The target is a Rieske (2Fe-2S) protein from Gammaproteobacteria.

Target sequence: MKVQAARVDDIAEGTSKCVKLDGLRILLVKEKGEIFALENKCPHFGLSMEKGPISNGNITCPWHGSSFDVKTGANVDWVNSVAGIALPRWSQKLVAMGKEPQAVRTFPVTVENGSVFVNTA

Starting minibinder sequence: SRLRRIFRRNIRIIVRNGMGPETERSQAMAILAITRAGHEGNDEALEEMLEDLEEAEEEVEDEAVRRFLRFLKRVIRRILRRHRHQ

Structure prediction before any mutation:
Amino acid sequence: MKVQAARVDDIAEGTSKCVKLDGLRILLVKEKGEIFALENKCPHFGLSMEKGPISNGNITCPWHGSSFDVKTGANVDWVNSVAGIALPRWSQKLVAMGKEPQAVRTFPVTVENGSVFVNTA
Amino acid sequence: SRLRRIFRRNIRIIVRNGMGPETERSQAMAILAITRAGHEGNDEALEEMLEDLEEAEEEVEDEAVRRFLRFLKRVIRRILRRHRHQ
Repeated sequence: MKVQAARVDDIAEGTSKCVKLDGLRILLVKEKGEIFALENKCPHFGLSMEKGPISNGNITCPWHGSSFDVKTGANVDWVNSVAGIALPRWSQKLVAMGKEPQAVRTFPVTVENGSVFVNTA
Repeated sequence: SRLRRIFRRNIRIIVRNGMGPETERSQAMAILAITRAGHEGNDEALEEMLEDLEEAEEEVEDEAVRRFLRFLKRVIRRILRRHRHQ
């Protein structure tokens, strides 16, 4: 079922906006004029990615540095920092706490007449 | 606060036992307590954790432990700075 989530103009290029739809926290990302929708829940420890940097089609969780392709949710890099301070390679496994790399859930998006609709089914 | 108590407990374990395999979980738990407090916007807990780290540093001569405590302080200060700029 499509749900109206936001206006396209409410999201600046290269930024994200968190919305709540059907009990889910969804992060809307604008990259190169396109809107993508990901669950706003980092697969590492479930923290919000809302203020994470967006670059080269990837969003990076601001807490532990895991990054994900905004189109597919595929994991690109896993736990590599704490609040933007790089972790030595040996300590990355400690902070991962046994969590293996995982993708983030994505949702289909359509844009109609300047409105963003997200399919949460 | 609960996060401060978890943090303090794990710092004490690290100070007592050093930076080795037997304290790896405590090292991770201390880091994760900081980021959970940061995510919750709990600046009071973060400031209290800084105080706990400064107290712990007074007791520690092991250089590896001291480096780890200084690293944790850098992390906390970075989070507090981010909160001021949001």

All structures and changes in binding described here are computed predictions rather than measurements.

The model indicates that T35P+V75I+R82A+R84H greatly weakens the interface, leaving no reliable pose. In the parent sequence, binder Thr35 on helix 2 hydrogen-bonds to target His64. On helix 4, Val75 touches target Val82, Arg82 bonds to the target backbone at Pro62 and Ala83, and Arg84 has no stable partner. Lost hydrogen bonds and a helix-distorting proline are plausible causes, though neither is isolated.

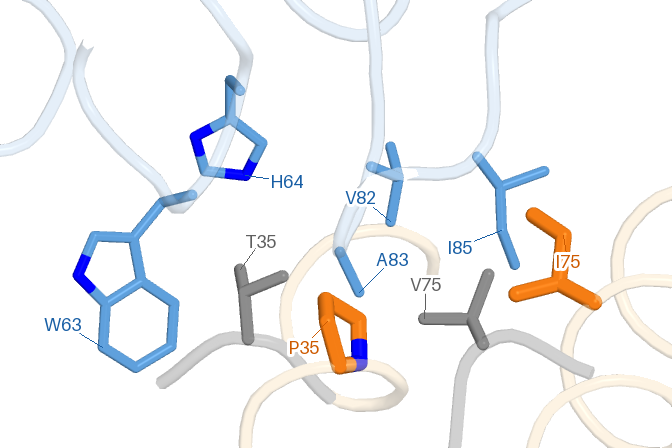
T35P and V75I beside target Trp63, His64, Val82, Ala83 and Ile85, with old side chains gray, new ones orange and target residues blue. The close-ups each come from a single predicted structure, whose polar contacts are dashed; a bond that most other predictions lack is treated as absent in the text.

With E24T+M29P+R78L+I79V in place, predicted engagement is far worse than for the parent sequence, and placement is uncertain. Binder Glu24 originally lies against target Leu94, while Arg78 and Ile79 share target Ala83. Met29 only grazes target Met97, but a proline there may disrupt helix 2.

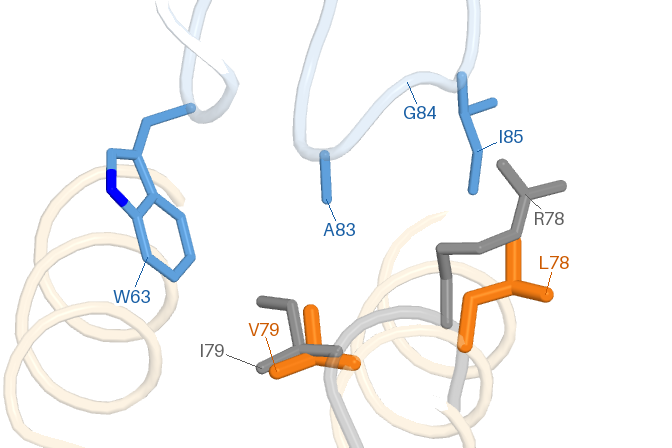
I79V and R78L, overlaid on the parent pose, near target Trp63, Ala83 and Ile85.

Given G38F+V75M+R78V+R82F, the mutant is expected to fall far short of the parent sequence in binding. No dependable complex emerges. Phenylalanine may crowd target Trp63, which binder Gly38 just reaches, and the helix 4 mutations replace side chains resting on target Val82, Ala83 and Ile85.

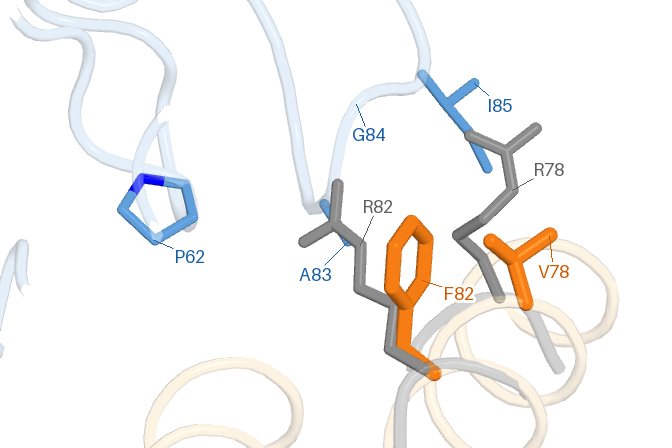
R82F and R78V, overlaid on the parent pose, near target Pro62, Ala83 and Ile85.

I79V, compared with the parent sequence, is predicted to roughly preserve affinity. Valine, one carbon smaller, keeps this helix 4 position against target Trp63 but loses target Ala83. That contact appears to matter little here, and the mutation is not adopted.

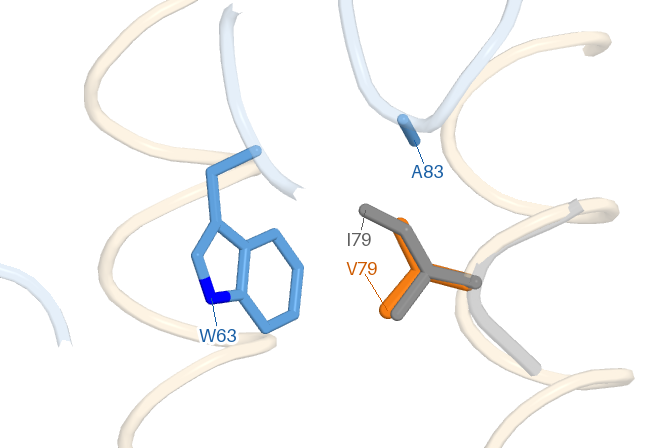
I79V beside target Trp63 and Ala83.

According to the model, A28W+L32I+R36M+R74Y severely weakens the interface, and the binder cannot be placed with confidence. In the parent sequence, Ala28 sits against target Leu94, and Leu32 against target Phe45, His64 and Met97. Arg36 brushes target Phe45 and Leu47, while Arg74 meets target Ile85. Tryptophan may be too large for the alanine site, and β-branched isoleucine may fit poorly where leucine lay.

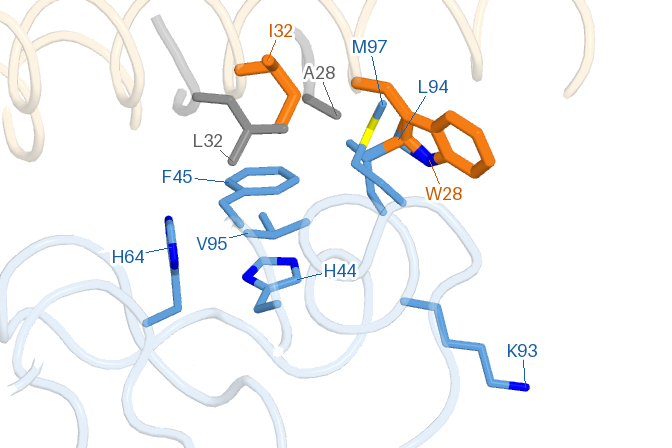
A28W and L32I among target Phe45, His64, Leu94 and Met97.

With T35S in place, the target is predicted to be engaged better than by the parent sequence. Serine keeps the hydrogen bond from helix 2 to target His64 but gives up threonine's packing against target Trp63 and His64. The hydroxyl therefore seems to be the useful part, and removing the methyl group may let it settle more comfortably. T35S is carried forward.

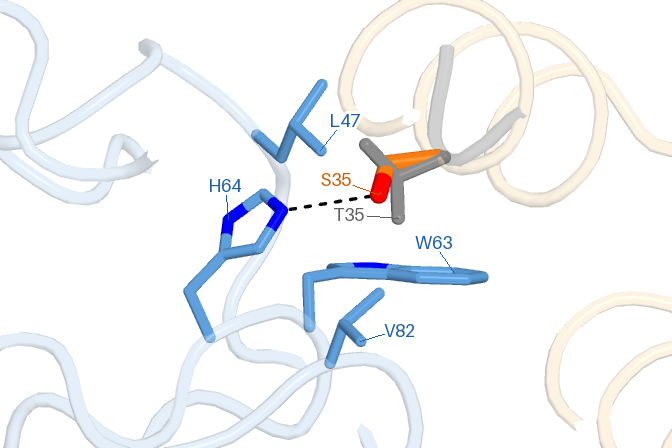
T35S beside target Leu47, Trp63, His64 and Val82.

Given A28Y+L32I+R78E+I79M, binding is expected to fall far below that of the new parent sequence, with no trustworthy pose. Tyrosine adds bulk where binder Ala28 meets target Leu94, and isoleucine reshapes the side chain facing target Phe45 and Met97. On helix 4, the charge beside target Ile85 is reversed, and a flexible methionine replaces Ile79. Any of these could contribute.

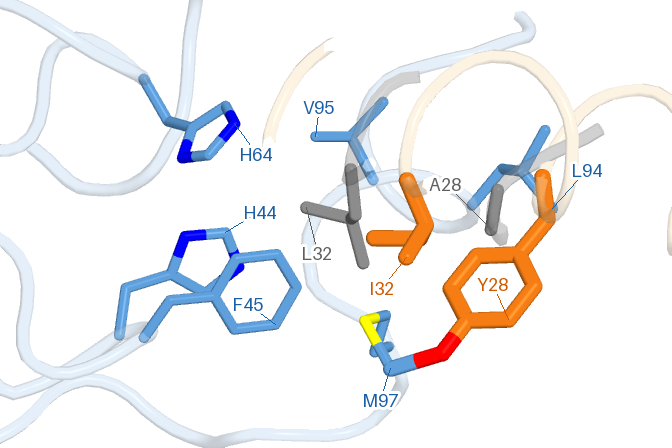
L32I and A28Y among target Phe45, His64, Leu94 and Met97.

S26A is predicted to leave affinity close to that of the parent sequence. Neither serine nor alanine at this helix 2 position makes lasting contact with the target. Elsewhere, binder Phe71 loses its contact with target Val82 at no evident cost. Ser26 is retained.

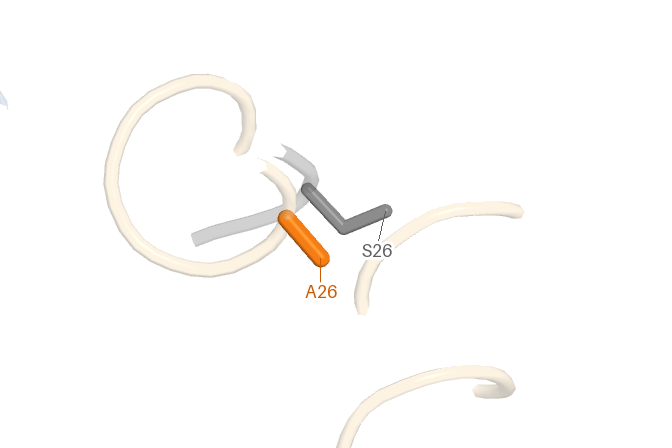
S26A, with no target residue near enough to be drawn.

In the model, Q27N+S35N+R74Q+R82M sharply weakens the interface and leaves the binding mode unresolved. The larger asparagine may not reproduce the bond from binder Ser35 to target His64, and methionine cannot donate Arg82's hydrogen bonds to the target backbone. These effects cannot be separated from replacing Gln27, near target Trp90, or Arg74, against target Ile85.

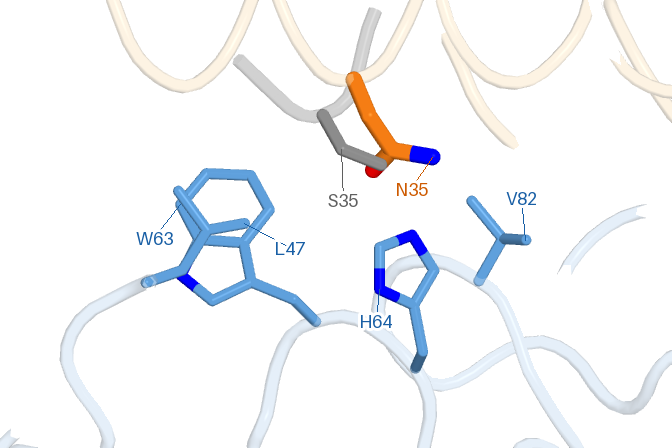
S35N beside target Leu47, Trp63, His64 and Val82.

With M19L+S35P+H39D+A56F in place, modelled engagement is much poorer than for the parent sequence, and no pose is convincing. Proline removes the hydroxyl that bonds to target His64 and may bend helix 2. Aspartate replaces binder His39, which lies against target Leu47 and Trp63 and bonds to the backbone of target Ser48. Binder Met19, in a loop, originally touches target Trp90, whereas Ala56 has no regular partner.

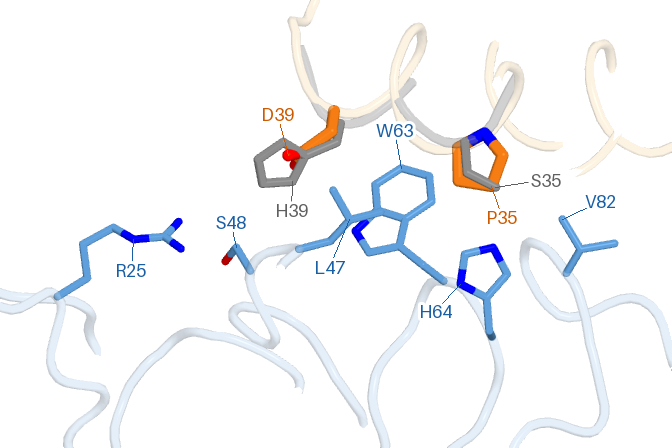
H39D and S35P, overlaid on the parent pose, near target Leu47, Ser48, Trp63 and His64.

Given Q86A, the mutant is expected to bind about as well as the parent sequence. The binder's terminal glutamine touches and hydrogen-bonds to target Lys51, and alanine does neither. A polar contact at a presumably mobile chain end may be worth little in competition with water. The mutation is not kept.

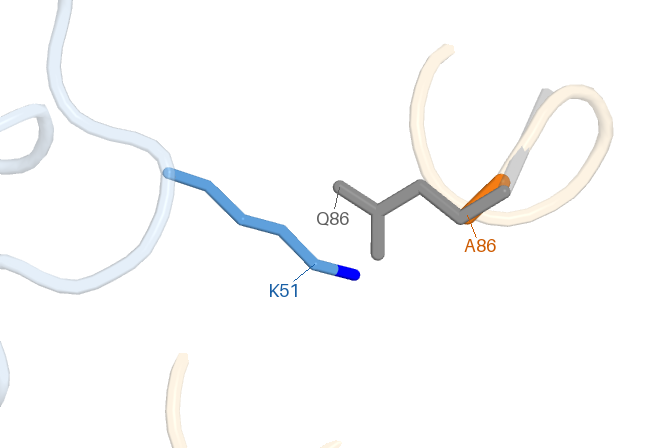
Q86A beside target Lys51.

A28M+L32I+R36K+I79M, compared with the parent sequence, is predicted to reduce affinity greatly, and docking is uncertain. Lysine keeps the charge of binder Arg36, while Met79 alters the side chain facing target Trp63 and Ala83. Once again, a larger residue opposite target Leu94 accompanies L32I. Crowding at binder position 28 and poor fit at position 32 thus remain indistinguishable explanations.

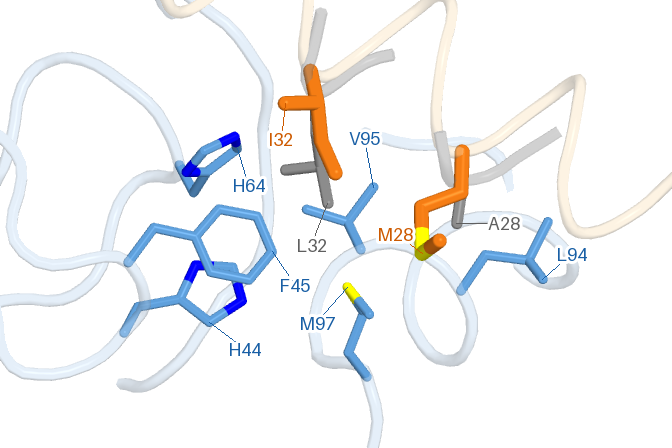
L32I and A28M among target Phe45, His64, Leu94 and Met97.

The model finds that V75H greatly weakens the interface, to the point that no pose is reliable. Binder Val75 on helix 4 rests against target Val82 and Ile85. These aliphatic side chains offer no hydrogen-bonding partner, so burying a polar imidazole between them is probably costly.

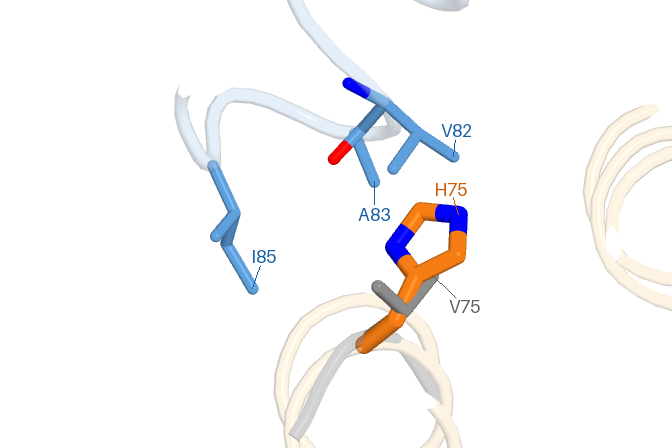
V75H, overlaid on the parent pose, near target Val82, Ala83 and Ile85.

With I13F+E22D+D52A+V75L in place, the target is predicted to be engaged far better than by the parent sequence. Of these binder positions, only 75 makes steady contact, with leucine meeting target Val82 and Ile85 as valine did. The pose shifts, however. Binder Ser35 gains packing against target Val82, Phe68 against target Trp90, and Phe71 against target Pro88. Meanwhile, binder Ile31 leaves target Val82, and His39 loses both target Leu47 and its bond to target Ser48.

Leucine's longer reach may reseat helix 4 on this hydrophobic surface, but the mutations in helix 1, a loop and helix 3 could also adjust the binder's fold. Isoleucine and methionine at position 75 appeared only alongside other mutations, so they do not settle the question. All four mutations pass into the parent sequence.

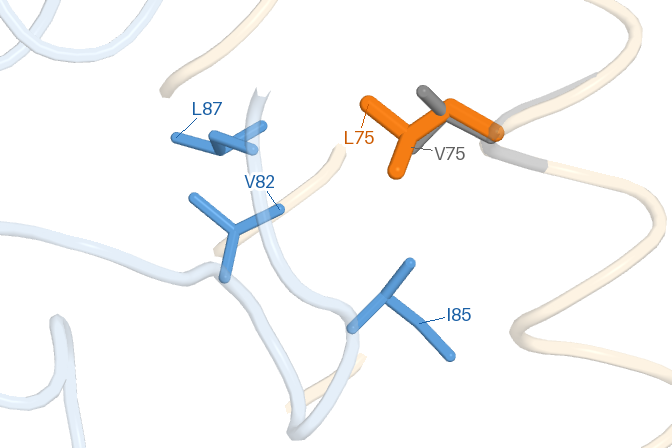
V75L, with the earlier binder overlaid on the new pose, near target Val82, Ile85 and Leu87.

Given R36L, the mutant is expected to bind far less well than this parent sequence, and it has no well-defined pose. Binder Arg36 on helix 2 now lies against target Trp63. Arginine can offer an indole ring both a long aliphatic stem and a cation–π interaction, so leucine may lack the necessary reach or charge.

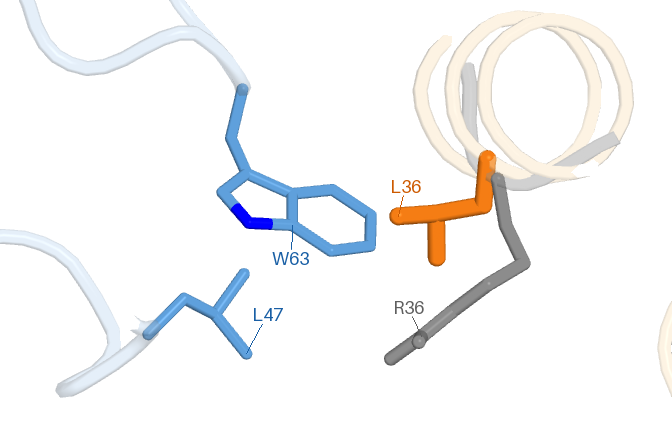
R36L, overlaid on the parent pose, near target Leu47 and Trp63.

R36V+F68M+F71V+R82E, relative to the parent sequence, is predicted to reduce affinity severely, with no credible placement. The mutant loses the rings of binder Phe68, against target Trp90, and Phe71, against target Pro88, Trp90 and Ser91. It also reverses the charge beside target Gly84. Since replacing Arg36 alone was already damaging, the cost of losing the rings remains unknown.

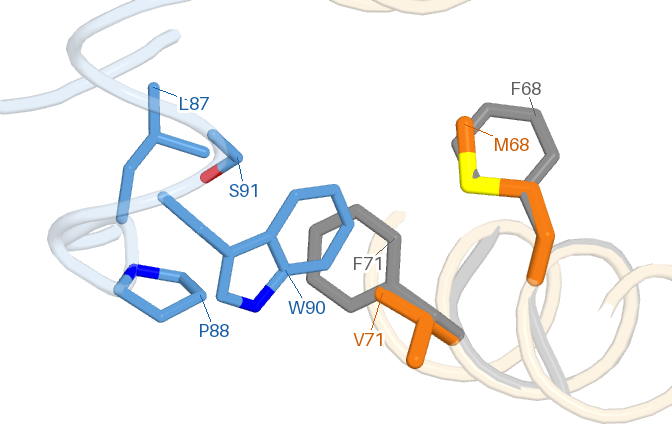
F71V and F68M, overlaid on the parent pose, near target Leu87, Pro88, Trp90 and Ser91.

The model suggests that Q27L weakens the interface drastically, leaving the binder's position uncertain. Binder Gln27 on helix 2 only skims target Leu94, so its contacts do not explain a loss this large.

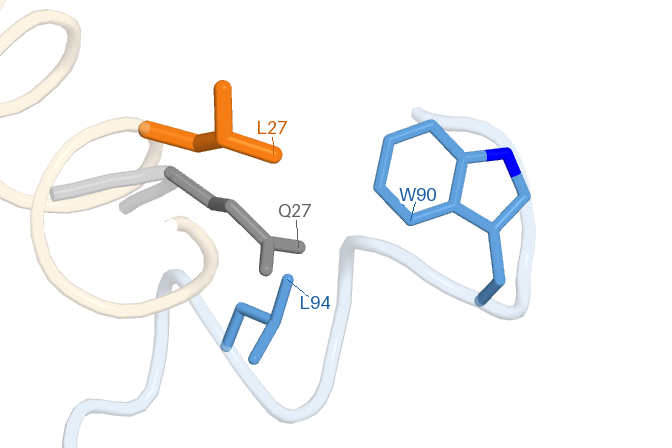
Q27L beside target Trp90 and Leu94.

With E24L in place, computed engagement is far worse than for the parent sequence, again without a secure pose. Binder Glu24 lies against target Leu94, which might seem to invite a hydrophobic replacement. Its charge may instead be useful at a solvent-exposed edge or in stabilizing helix 2, although the contacts establish neither.

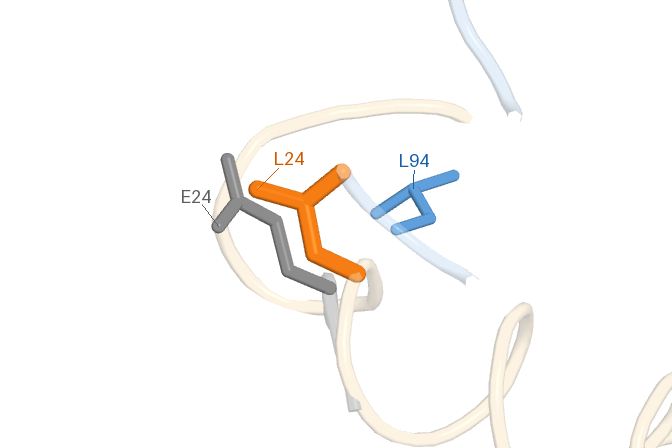
E24L beside target Leu94.

Given L32H, the mutant is expected to fall far short of the parent sequence in binding. Histidine keeps the contacts of binder Leu32 with target Phe45 and His64, trades target Met97 for Val95, and hydrogen-bonds to the Val95 backbone. The new bond apparently fails to repay the cost of putting a polar ring in a largely hydrophobic site.

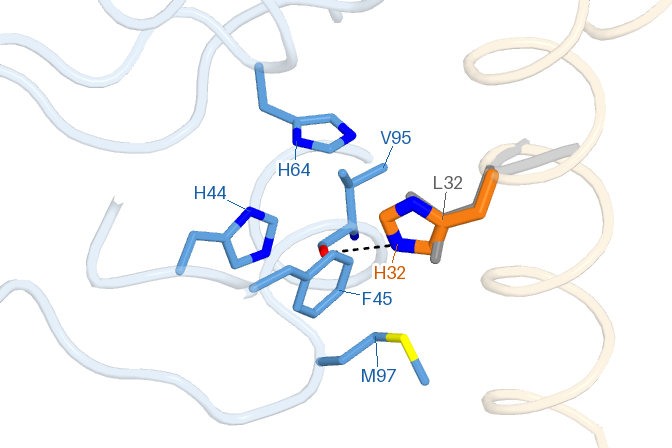
L32H among target Phe45, His64, Val95 and Met97.

The best design overall carries I13F+E22D+T35S+D52A+V75L. It has a confidently modelled interface and is predicted to bind far better than the starting minibinder.

Final sequence: SRLRRIFRRNIRFIVRNGMGPDTERSQAMAILAISRAGHEGNDEALEEMLEALEEAEEEVEDEAVRRFLRFLKRLIRRILRRHRHQ

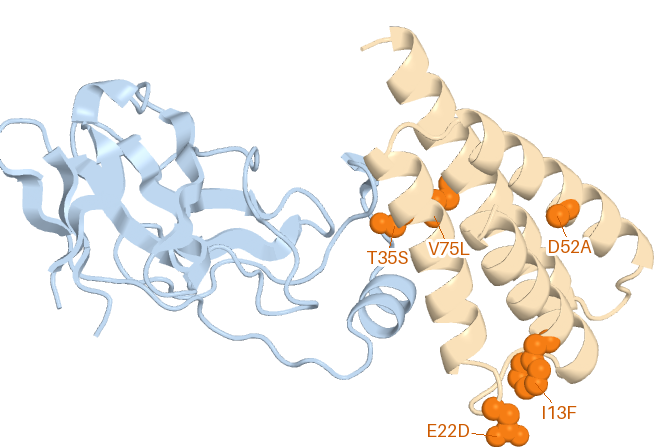
The whole final complex, with the target pale blue, the binder pale orange and side chains that differ from the start as orange spheres.

The predictions favor a binder that presents helices 2 and 4 to a mostly hydrophobic target surface. On helix 2, they prefer serine at position 35, whose small side chain hydrogen-bonds to target His64, and leucine at 32, against target Phe45, His64 and Met97. Arginine is favored at 36, beside target Trp63. Binder Ala28 against target Leu94, Ile31 against target Val95, and His39 against target Pro62 and Trp63 extend this face, although their individual contributions are untested.

On helix 4, the favored design places an aliphatic leucine at 75 against target Val82 and Ile85, and phenylalanines at 68 and 71 around target Pro88 and Trp90. Binder Arg78, Ile79 and Arg82 cover the target stretch from Ala83 to Ile85.

The predictions disfavor histidine at the hydrophobic binder positions 32 and 75, but also leucine in place of Glu24, Gln27 or Arg36, so added hydrophobicity is no general remedy. Prolines in helix 2 and bulky residues at position 28 also look best avoided, though that evidence comes only from combined mutations.